# Reading a nanobody interface on a DUF7661 protein

The target is a DUF7661 domain-containing protein from Nitrospirota.

Target sequence: MSDLKAESLSFDVFGRMMQAKRIDGRWQLFLVGAEGKKRPVPDVSVPPHLSAEELLTFLDDLYHEFASPSHPSVRRC

Starting nanobody, numbered sequentially along the chain: QVQLVESGGGLVQAGGSLRLSCAASGFTSSRLWRYWYRQAPGKEREWVAAISPDGGRTEYADSVKGRFTISRDNAKNTVYLQMNSLKPEDTAVYYCYVPYGGQYWGQGTQVTVSA

Backbone model:
């Protein structure tokens, strides 16, 4: 049994913690709960070549409706 | 209402060229990245190209680099994909895509490249 080493990035998406993991040449997104519980977000088409900076912009645009004065932008963690 | 409409697809011989267009309406797209995806028969939809809001940064899938050029005309709210040196493996339905308060897709335009 082999484990794939996955690139993983964390983001504060307008107050919601998300993780992006590189799996099989693709980015997969997860919501991360208060106790670290991860739940997949399978229906988002993420361009596979995005860098961390480009992912930040992608998430900011995708979820822009959740922006608020207290959470005006997506931030990398 | 956000709408994306692709055009410019067709049948072309290998080595040929096509130019796709995607007109956007119902939102101000000039502040957004714009994307092209494609889906070949029996395959998952795959990213092809991306362009920054001002057009100054472009990104391409490895399989199309040097052959495809993404561009935009913000006055027309339109993004383009110039496809040169087409190969049979470029055969797919081509979609434009905007992630902005959700995921928005056009209806797609068919590109068929014959040997």
């Amino acid at each position: 049994m082999s484990d794939l080493k996955a690139e993983s990035l964390s983001f504060d998406v307008f107050g919601r913690m998300m993780q992006a993991k590189r799996i099989d040449g693709r980015w997969q997104l997860f919501l991360v709960g208060a106790e670290g519980k991860k739940r997949p977000v399978p229906d988002v088409s993420v361009p596979p070549h995005l860098s961390a900076e480009e992912l930040l912009t992608f998430l900011d645009d995708l979820y822009h409706e959740f922006a608020s004065p207290s959470h005006p932008s997506v931030r990398r963690c | 209402q956000v709408q994306l409409v692709e055009s410019g697809g067709g049948l072309v011989q290998a080595g040929g060229s096509l130019r796709l267009s995607c007109a956007a309406s119902g939102f101000t797209s000039s502040r957004l990245w714009r994307y092209w995806y494609r889906q070949a028969p029996g395959k998952e939809r795959e990213w092809v190209a991306a362009i920054s809001p001002d057009g100054g940064r472009t990104e391409y899938a490895d399989s199309v680099k040097g052959r495809f050029t993404i561009s935009r005309d913000n006055a027309k709210n339109t993004v383009y994909l110039q496809m040169n040196s087409l190969k049979p493996e470029d055969t797919a339905v081509y979609y434009c895509y905007v992630p902005y308060g959700g995921q928005y897709w056009g209806q797609g335009t068919q590109v068929t490249v014959s040997a």

All structures here, and all verdicts on whether an edit strengthens, weakens or preserves binding, are computed rather than measured.

## Trial 1: p.Arg57Tyr

Arg57, in the binder's CDR2, forms a salt bridge with Glu54 on a target helix. The p.Arg57Tyr edit sharply decreases predicted affinity, and the starting design remains the running best. The variant cannot be placed reliably on the target. Tyrosine is neutral, so the likely problem is the loss of a positive partner for the glutamate.

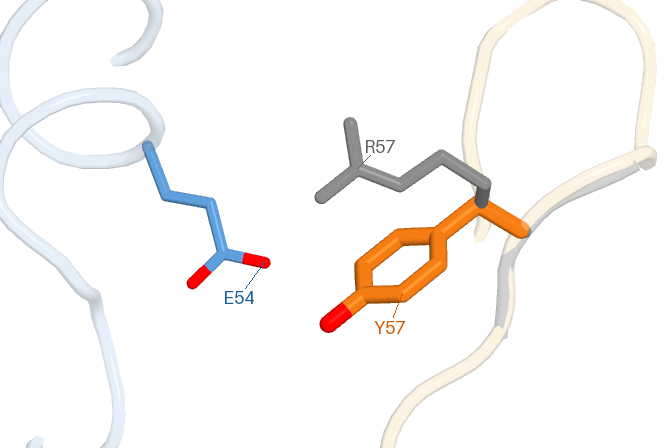
The p.Arg57Tyr variant laid onto the earlier pose near target Glu54, with the old side chain gray, the new one orange and target residues blue. Here and below, any dashes link polar atoms that lie close in one sampled model; some don't hold up in repeat predictions, and the text doesn't count them.

## Trial 2: p.Pro99Phe

Pro99, in CDR3, rests against the target's helical residues Phe58 and Leu62. The p.Pro99Phe edit is likely a major setback and is dropped. No dependable complex emerges. Phenylalanine matches the hydrophobic character of this patch, but its ring probably needs more room than is available.

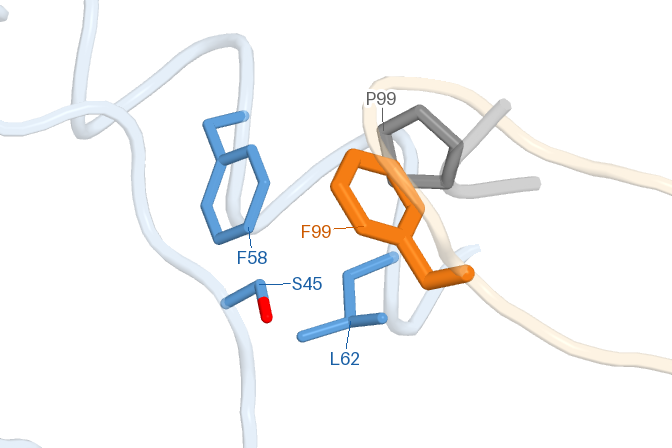
The p.Pro99Phe edit beside target Ser45, Phe58 and Leu62.

## Trial 3: p.Gly101Lys

Gly101, also in CDR3, hydrogen-bonds through its backbone to the target's His64 and to the backbone of Asp61 and Leu62. The p.Gly101Lys variant is predicted to be a better binder and becomes the running best.

Lys101 keeps the backbone bonds to Asp61 and Leu62 and lies against His64 and Glu65. The hydrogen bond to His64 goes, as does binder Tyr100's contact with that residue. The gain plausibly comes from a long side chain covering surface that glycine cannot reach. Positive charge may also suit this acidic stretch, although no salt bridge appears.

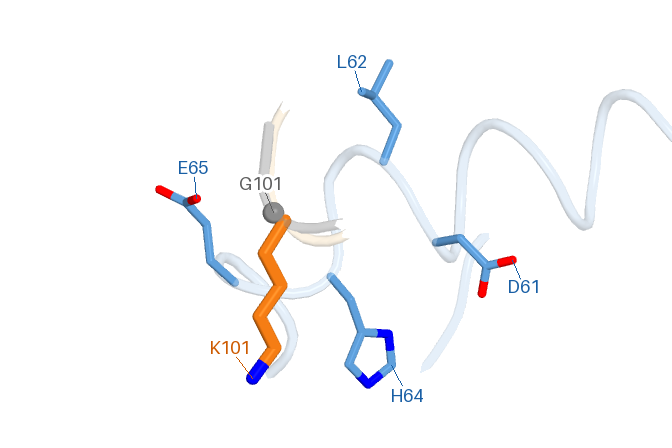
The p.Gly101Lys edit beside target Asp61, Leu62, His64 and Glu65.

## Trial 4: p.Pro99Val

This edit again replaces CDR3 Pro99, which sits against target Phe58 and Leu62. The p.Pro99Val variant shows better predicted binding and is carried forward together with Lys101.

Val99 touches the same hydrophobic pair. Elsewhere, binder Tyr37 picks up a hydrogen bond to the target's Ser45 backbone, while Lys101 loses its bond to Leu62. Valine is nonpolar and close to proline in size, so it may fill the same space while letting the loop settle differently.

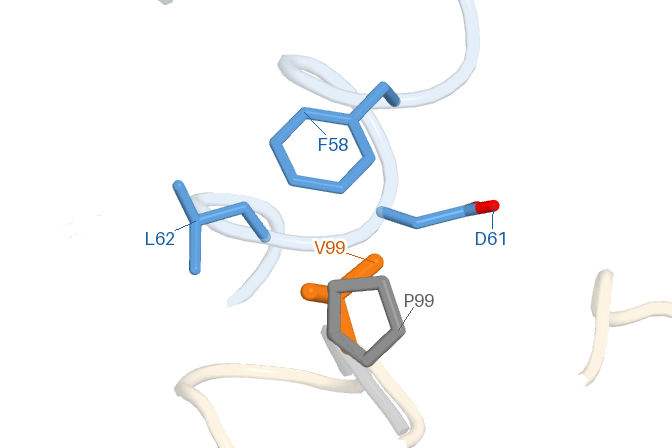
The p.Pro99Val edit beside target Phe58, Asp61 and Leu62.

## Trial 5: p.Tyr35Ser

Tyr35, assigned to CDR1, leans on Pro47 in a target loop. The p.Tyr35Ser change greatly decreases the binder's computed affinity and is discarded.

Ser35 only grazes Pro47. Binder Gln103 gains contact with target Leu62, but the binder loses Leu32's contact with Asp61, Tyr37's bond to Ser45 and Glu44's salt bridge with Arg26. Serine may be too short to hold the contact with proline, and the scattered losses suggest that the whole binder shifts.

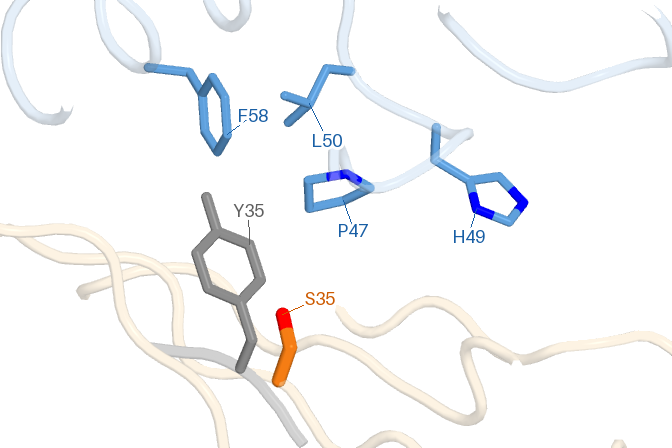
The p.Tyr35Ser edit beside target Pro47, His49, Leu50 and Phe58.

## Trial 6: p.Tyr100Phe + p.Lys101Thr

In CDR3, Tyr100 just brushes target Asp61, while Lys101 bonds to the Asp61 backbone and lies along His64 and Glu65. Together, p.Tyr100Phe + p.Lys101Thr are likely a severe setback, and neither is kept.

Phe100 stays peripheral. Thr101 retains the backbone bond and the Glu65 contact but misses His64, and binder Leu32 leaves Asp61. Losing lysine's reach and charge is a reasonable explanation, but the paired edits leave the cause unresolved.

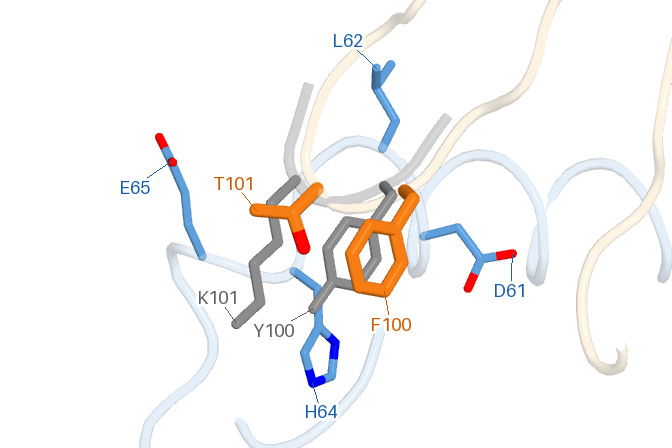
The p.Tyr100Phe + p.Lys101Thr edits beside target Asp61, Leu62, His64 and Glu65.

## Trial 7: p.Gln103Asn

Gln103, in CDR3, hydrogen-bonds to the backbone of Asp43 and Ser45 in a target loop and touches Val44 between them. The p.Gln103Asn variant is predicted to be a much worse binder than the running best and is set aside.

Its position on the target is uncertain. Asparagine carries the same amide on a chain one carbon shorter, which probably leaves it unable to reach those backbone groups. Even a conservative edit can be costly when hydrogen bonds depend on exact distance.

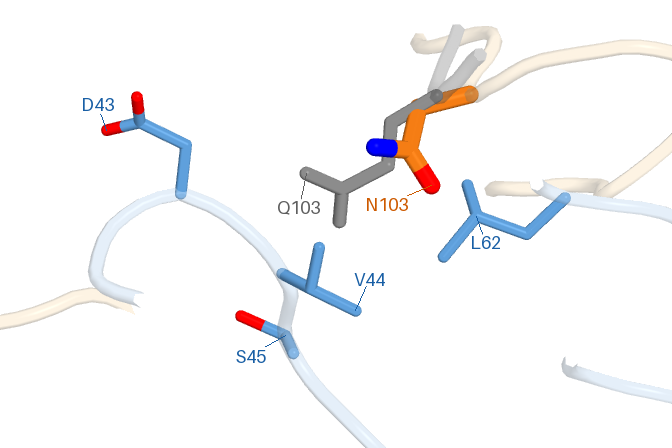
The p.Gln103Asn edit beside target Asp43, Val44, Ser45 and Leu62.

## Trial 8: p.Tyr100Asp

CDR3 Tyr100, which makes only glancing contact with target Asp61, is now edited alone. The p.Tyr100Asp variant shows poorer predicted binding, so tyrosine stays.

Asp100 is just as marginal, and the contacts do not explain the decline. One possibility is repulsion between neighbouring aspartates, since charge acts beyond direct contact.

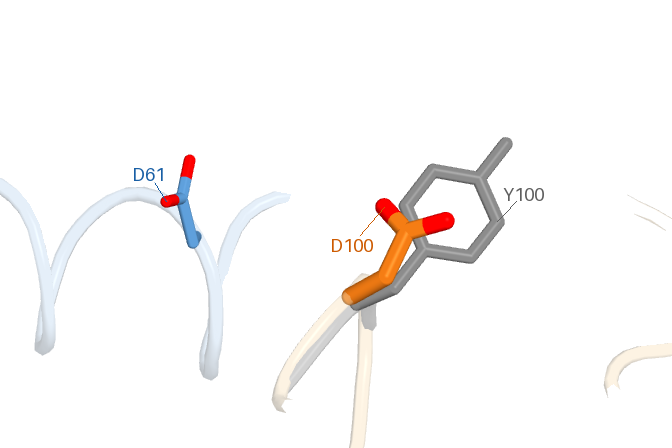
The p.Tyr100Asp edit beside target Asp61.

## Trial 9: p.Tyr97Arg

Tyr97, in CDR3, lies against target Ser45 and hydrogen-bonds to its backbone. The p.Tyr97Arg edit steeply decreases modelled affinity and is not adopted.

The prediction gives no trustworthy arrangement of the two proteins. Arginine can donate hydrogen bonds, but a flexible, charged chain is probably a poor substitute for a rigid ring that holds its hydroxyl in place.

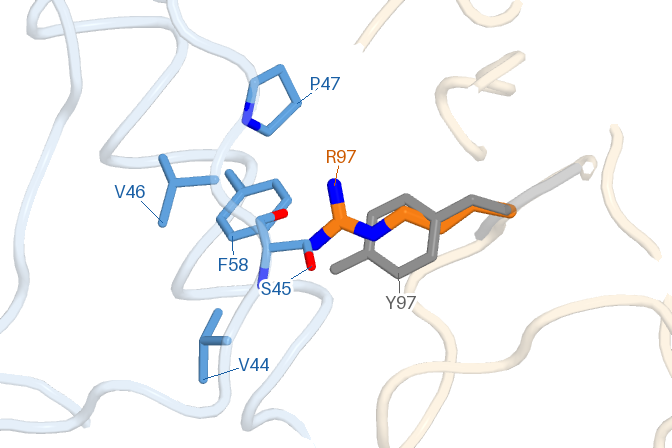
The p.Tyr97Arg variant laid onto the earlier pose near target Val44, Ser45, Val46, Pro47 and Phe58.

## Trial 10: p.Val99Phe

Val99 is CDR3's contact with the hydrophobic pair Phe58 and Leu62 on the target. The p.Val99Phe edit is likely a large setback, and valine is retained.

As in trial 2, phenylalanine leaves the binding geometry unresolved. Seeing this in a second background strengthens the inference that the site has a size limit.

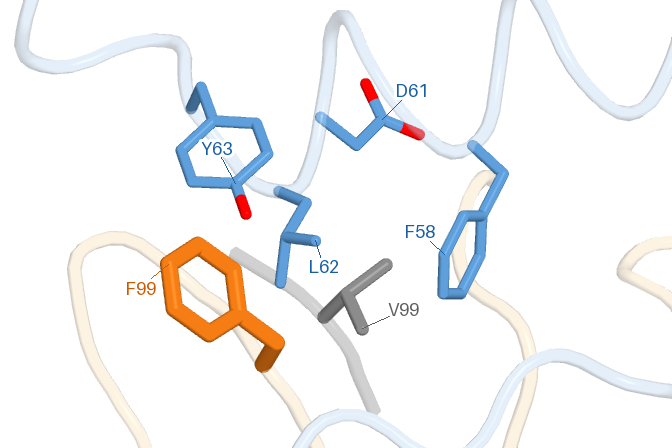
The p.Val99Phe edit beside target Phe58, Asp61, Leu62 and Tyr63.

## Trial 11: p.Leu32Thr

Leu32, in CDR1, sits against Asp61 on the target helix. The p.Leu32Thr variant is expected to bind far more weakly than the running best and is dropped.

No reliable placement is found for it. The shorter, more polar threonine may fail to reach the helix or to support the binder's own loops, though there are no contacts to distinguish these explanations.

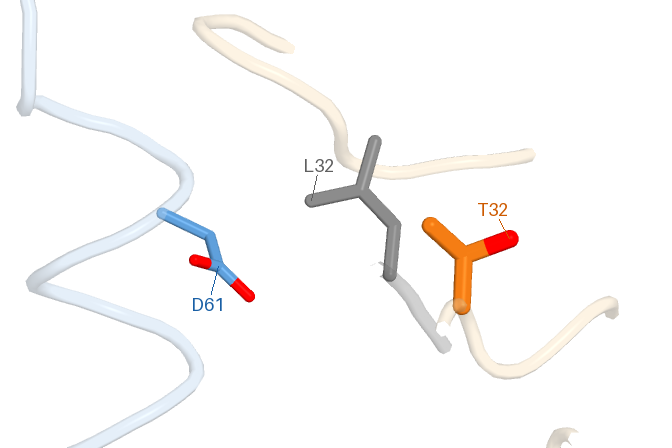
The p.Leu32Thr edit beside target Asp61.

## Trial 12: p.Trp33Ser + p.Glu59Asn

Trp33, in CDR1, only skims target Glu54, and Glu59, in CDR2, touches His49 in a target loop. The p.Trp33Ser + p.Glu59Asn variant shows better predicted binding and becomes the running best, with both edits joining Val99 and Lys101.

Ser33 has no persistent target contact, and Asn59 still meets His49, so the contacts alone do not account for the gain. In the starting design Glu59 lies near the like-charged Glu54, and a neutral amide could relieve that repulsion. Removing a bulky, little-used tryptophan could also help. Neither edit can be credited separately.

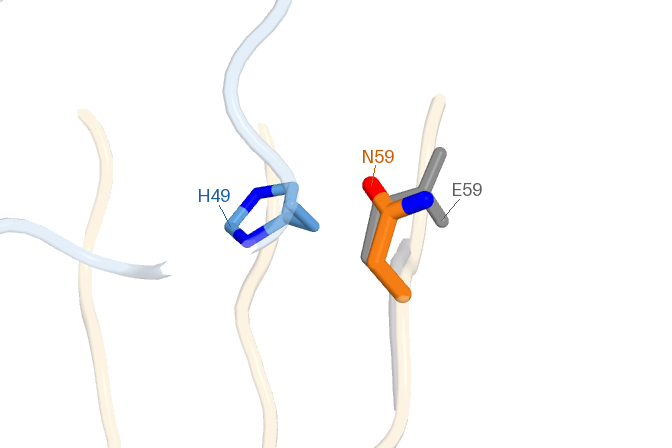
The p.Glu59Asn edit beside target His49.

## Trial 13: p.Tyr97His + p.Val99Lys

In CDR3, Tyr97 contacts target Ser45 and bonds to its backbone, while Val99 nestles against Phe58 and Leu62. The p.Tyr97His + p.Val99Lys change drastically decreases predicted affinity and is rejected.

The complex has no well-defined arrangement. Histidine may be too short to make tyrosine's hydrogen bond, and lysine brings length and charge to a tight hydrophobic patch. Either could be responsible.

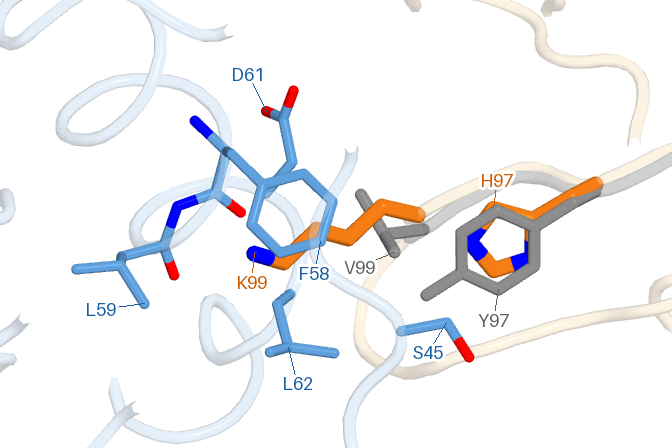
The p.Tyr97His + p.Val99Lys variant laid onto the earlier pose near target Ser45, Phe58, Leu59, Asp61 and Leu62.

## Trial 14: p.Val99Asn + p.Gly102Ile

Val99 touches target Phe58 and Leu62, and its CDR3 neighbour Gly102 makes a backbone-to-backbone hydrogen bond with Leu62. The p.Val99Asn + p.Gly102Ile pair is likely a serious setback and is not carried forward.

The model cannot settle on how this variant docks. Asparagine puts a polar group against nonpolar side chains, while branched isoleucine may prevent the close backbone approach that glycine allows. Their effects cannot be separated.

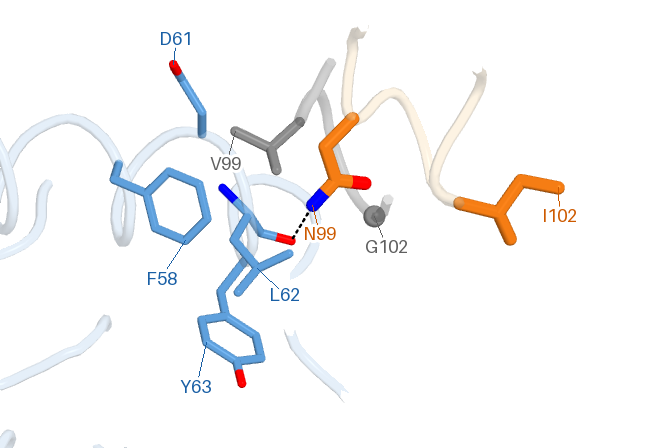
The p.Val99Asn + p.Gly102Ile edits beside target Phe58, Asp61, Leu62 and Tyr63.

## Trial 15: p.Asn59Tyr + p.Gln103Val

Asn59, in CDR2, touches target His49, and Gln103, in CDR3, contacts Val44 and bonds to the backbone of Asp43 and Ser45. The p.Asn59Tyr + p.Gln103Val variant is predicted to be a worse binder than the running best, which stands.

Tyr59 keeps the His49 contact and adds a hydrogen bond to Glu54. Val103 still touches Val44 but cannot make glutamine's hydrogen bonds. Binder Val99 also gains contact with Asp61, while Lys101 leaves His64. The lost bonds may outweigh the gains, which would agree with trial 7, though neither edit is tested alone.

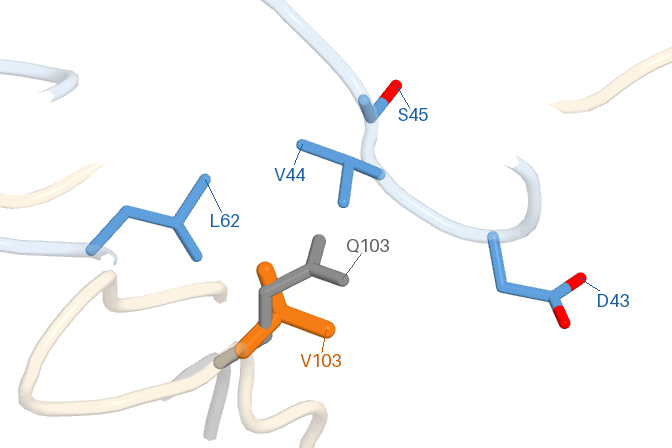
The p.Gln103Val edit beside target Asp43, Val44, Ser45 and Leu62.

## Trial 16: p.Tyr35Asp + p.Arg57Lys

CDR1 Tyr35 rests on target Pro47, and CDR2 Arg57 pairs with Glu54. The p.Tyr35Asp + p.Arg57Lys variant shows essentially unchanged predicted binding and does not displace the running best.

Asp35 maintains contact with Pro47, which binder Trp47 now also touches, and Lys57 preserves the salt bridge. Set beside trials 1 and 5, this suggests that charge is what matters at position 57, and that position 35 can do without a ring if Pro47 stays covered. The edits could, however, be offsetting each other.

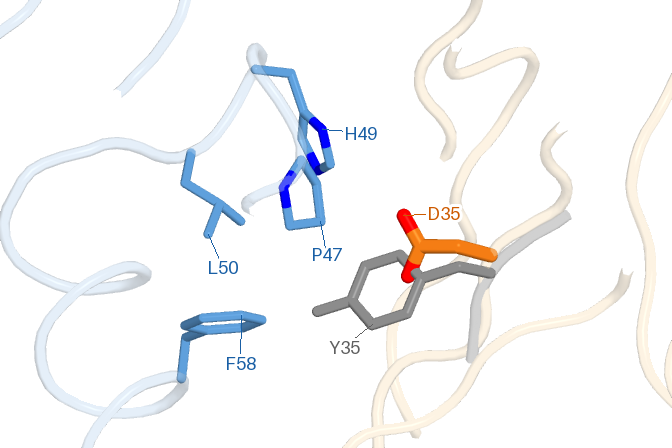
The p.Tyr35Asp edit beside target Pro47, His49, Leu50 and Phe58.

## Trial 17: p.Tyr97Phe

CDR3 Tyr97 meets target Ser45 through both close contact and a hydrogen bond to the backbone. The p.Tyr97Phe edit decreases computed affinity, so tyrosine is kept.

Phe97 still lies against Ser45, but the hydrogen bond is gone. Because only the hydroxyl is removed, that bond is the likely source of the difference. The heavier loss with arginine suggests that the ring contributes too.

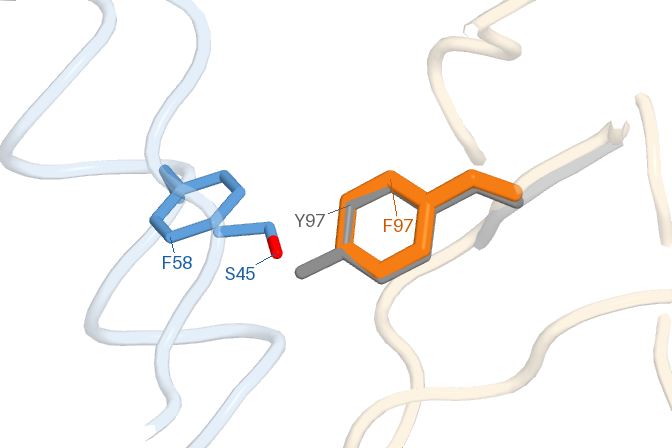
The p.Tyr97Phe edit beside target Ser45 and Phe58.

## What this target wants from a binder

The best design overall is the trial 12 variant, carrying p.Trp33Ser + p.Glu59Asn + p.Pro99Val + p.Gly101Lys. It is predicted to bind far better than the starting nanobody, and its interface is modelled with confidence.

Final sequence: QVQLVESGGGLVQAGGSLRLSCAASGFTSSRLSRYWYRQAPGKEREWVAAISPDGGRTNYADSVKGRFTISRDNAKNTVYLQMNSLKPEDTAVYYCYVVYKGQYWGQGTQVTVSA

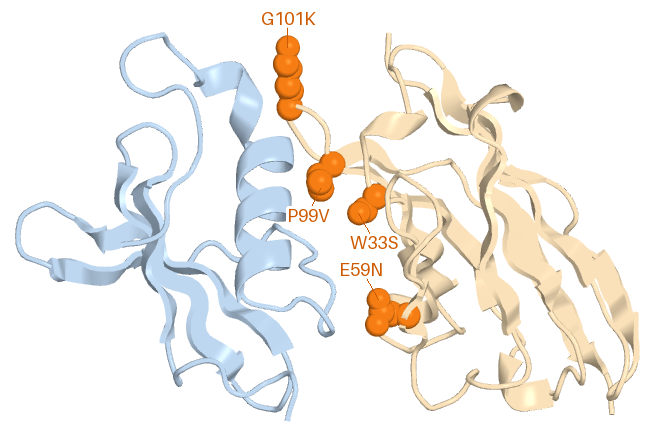
The whole final complex, with the target pale blue, the binder pale orange and the side chains that differ from the start as orange spheres.

The predictions favor a CDR3 that engages both the target's Asp43–Ser45 loop and its helical surface from Phe58 to Glu65. Against the loop, they favor Tyr97 and Gln103, whose side chains reach the target backbone. Against the helix, they favor a compact, nonpolar valine at binder position 99 and a long lysine at 101. Gly102 supplies a backbone bond and is worth retaining, although it is only ever edited in a pair.

Around this core, the predictions favor Leu32 against target Asp61, a positive residue at 57 opposite Glu54, and enough side chain at 35 to touch Pro47. Ser33 and Asn59 are favored as a pair. The binder's framework adds contacts that no trial edits: Tyr37 and Trp105 with Ser45, Glu44 with Arg26, and Trp47 with Pro48 and His49.

The edits to avoid, on these predictions, are those that crowd position 99, put negative charge at 100, remove the charge at 57, shrink 32 to threonine or 35 to serine, or take away the length and hydrogen-bonding groups of Tyr97 and Gln103.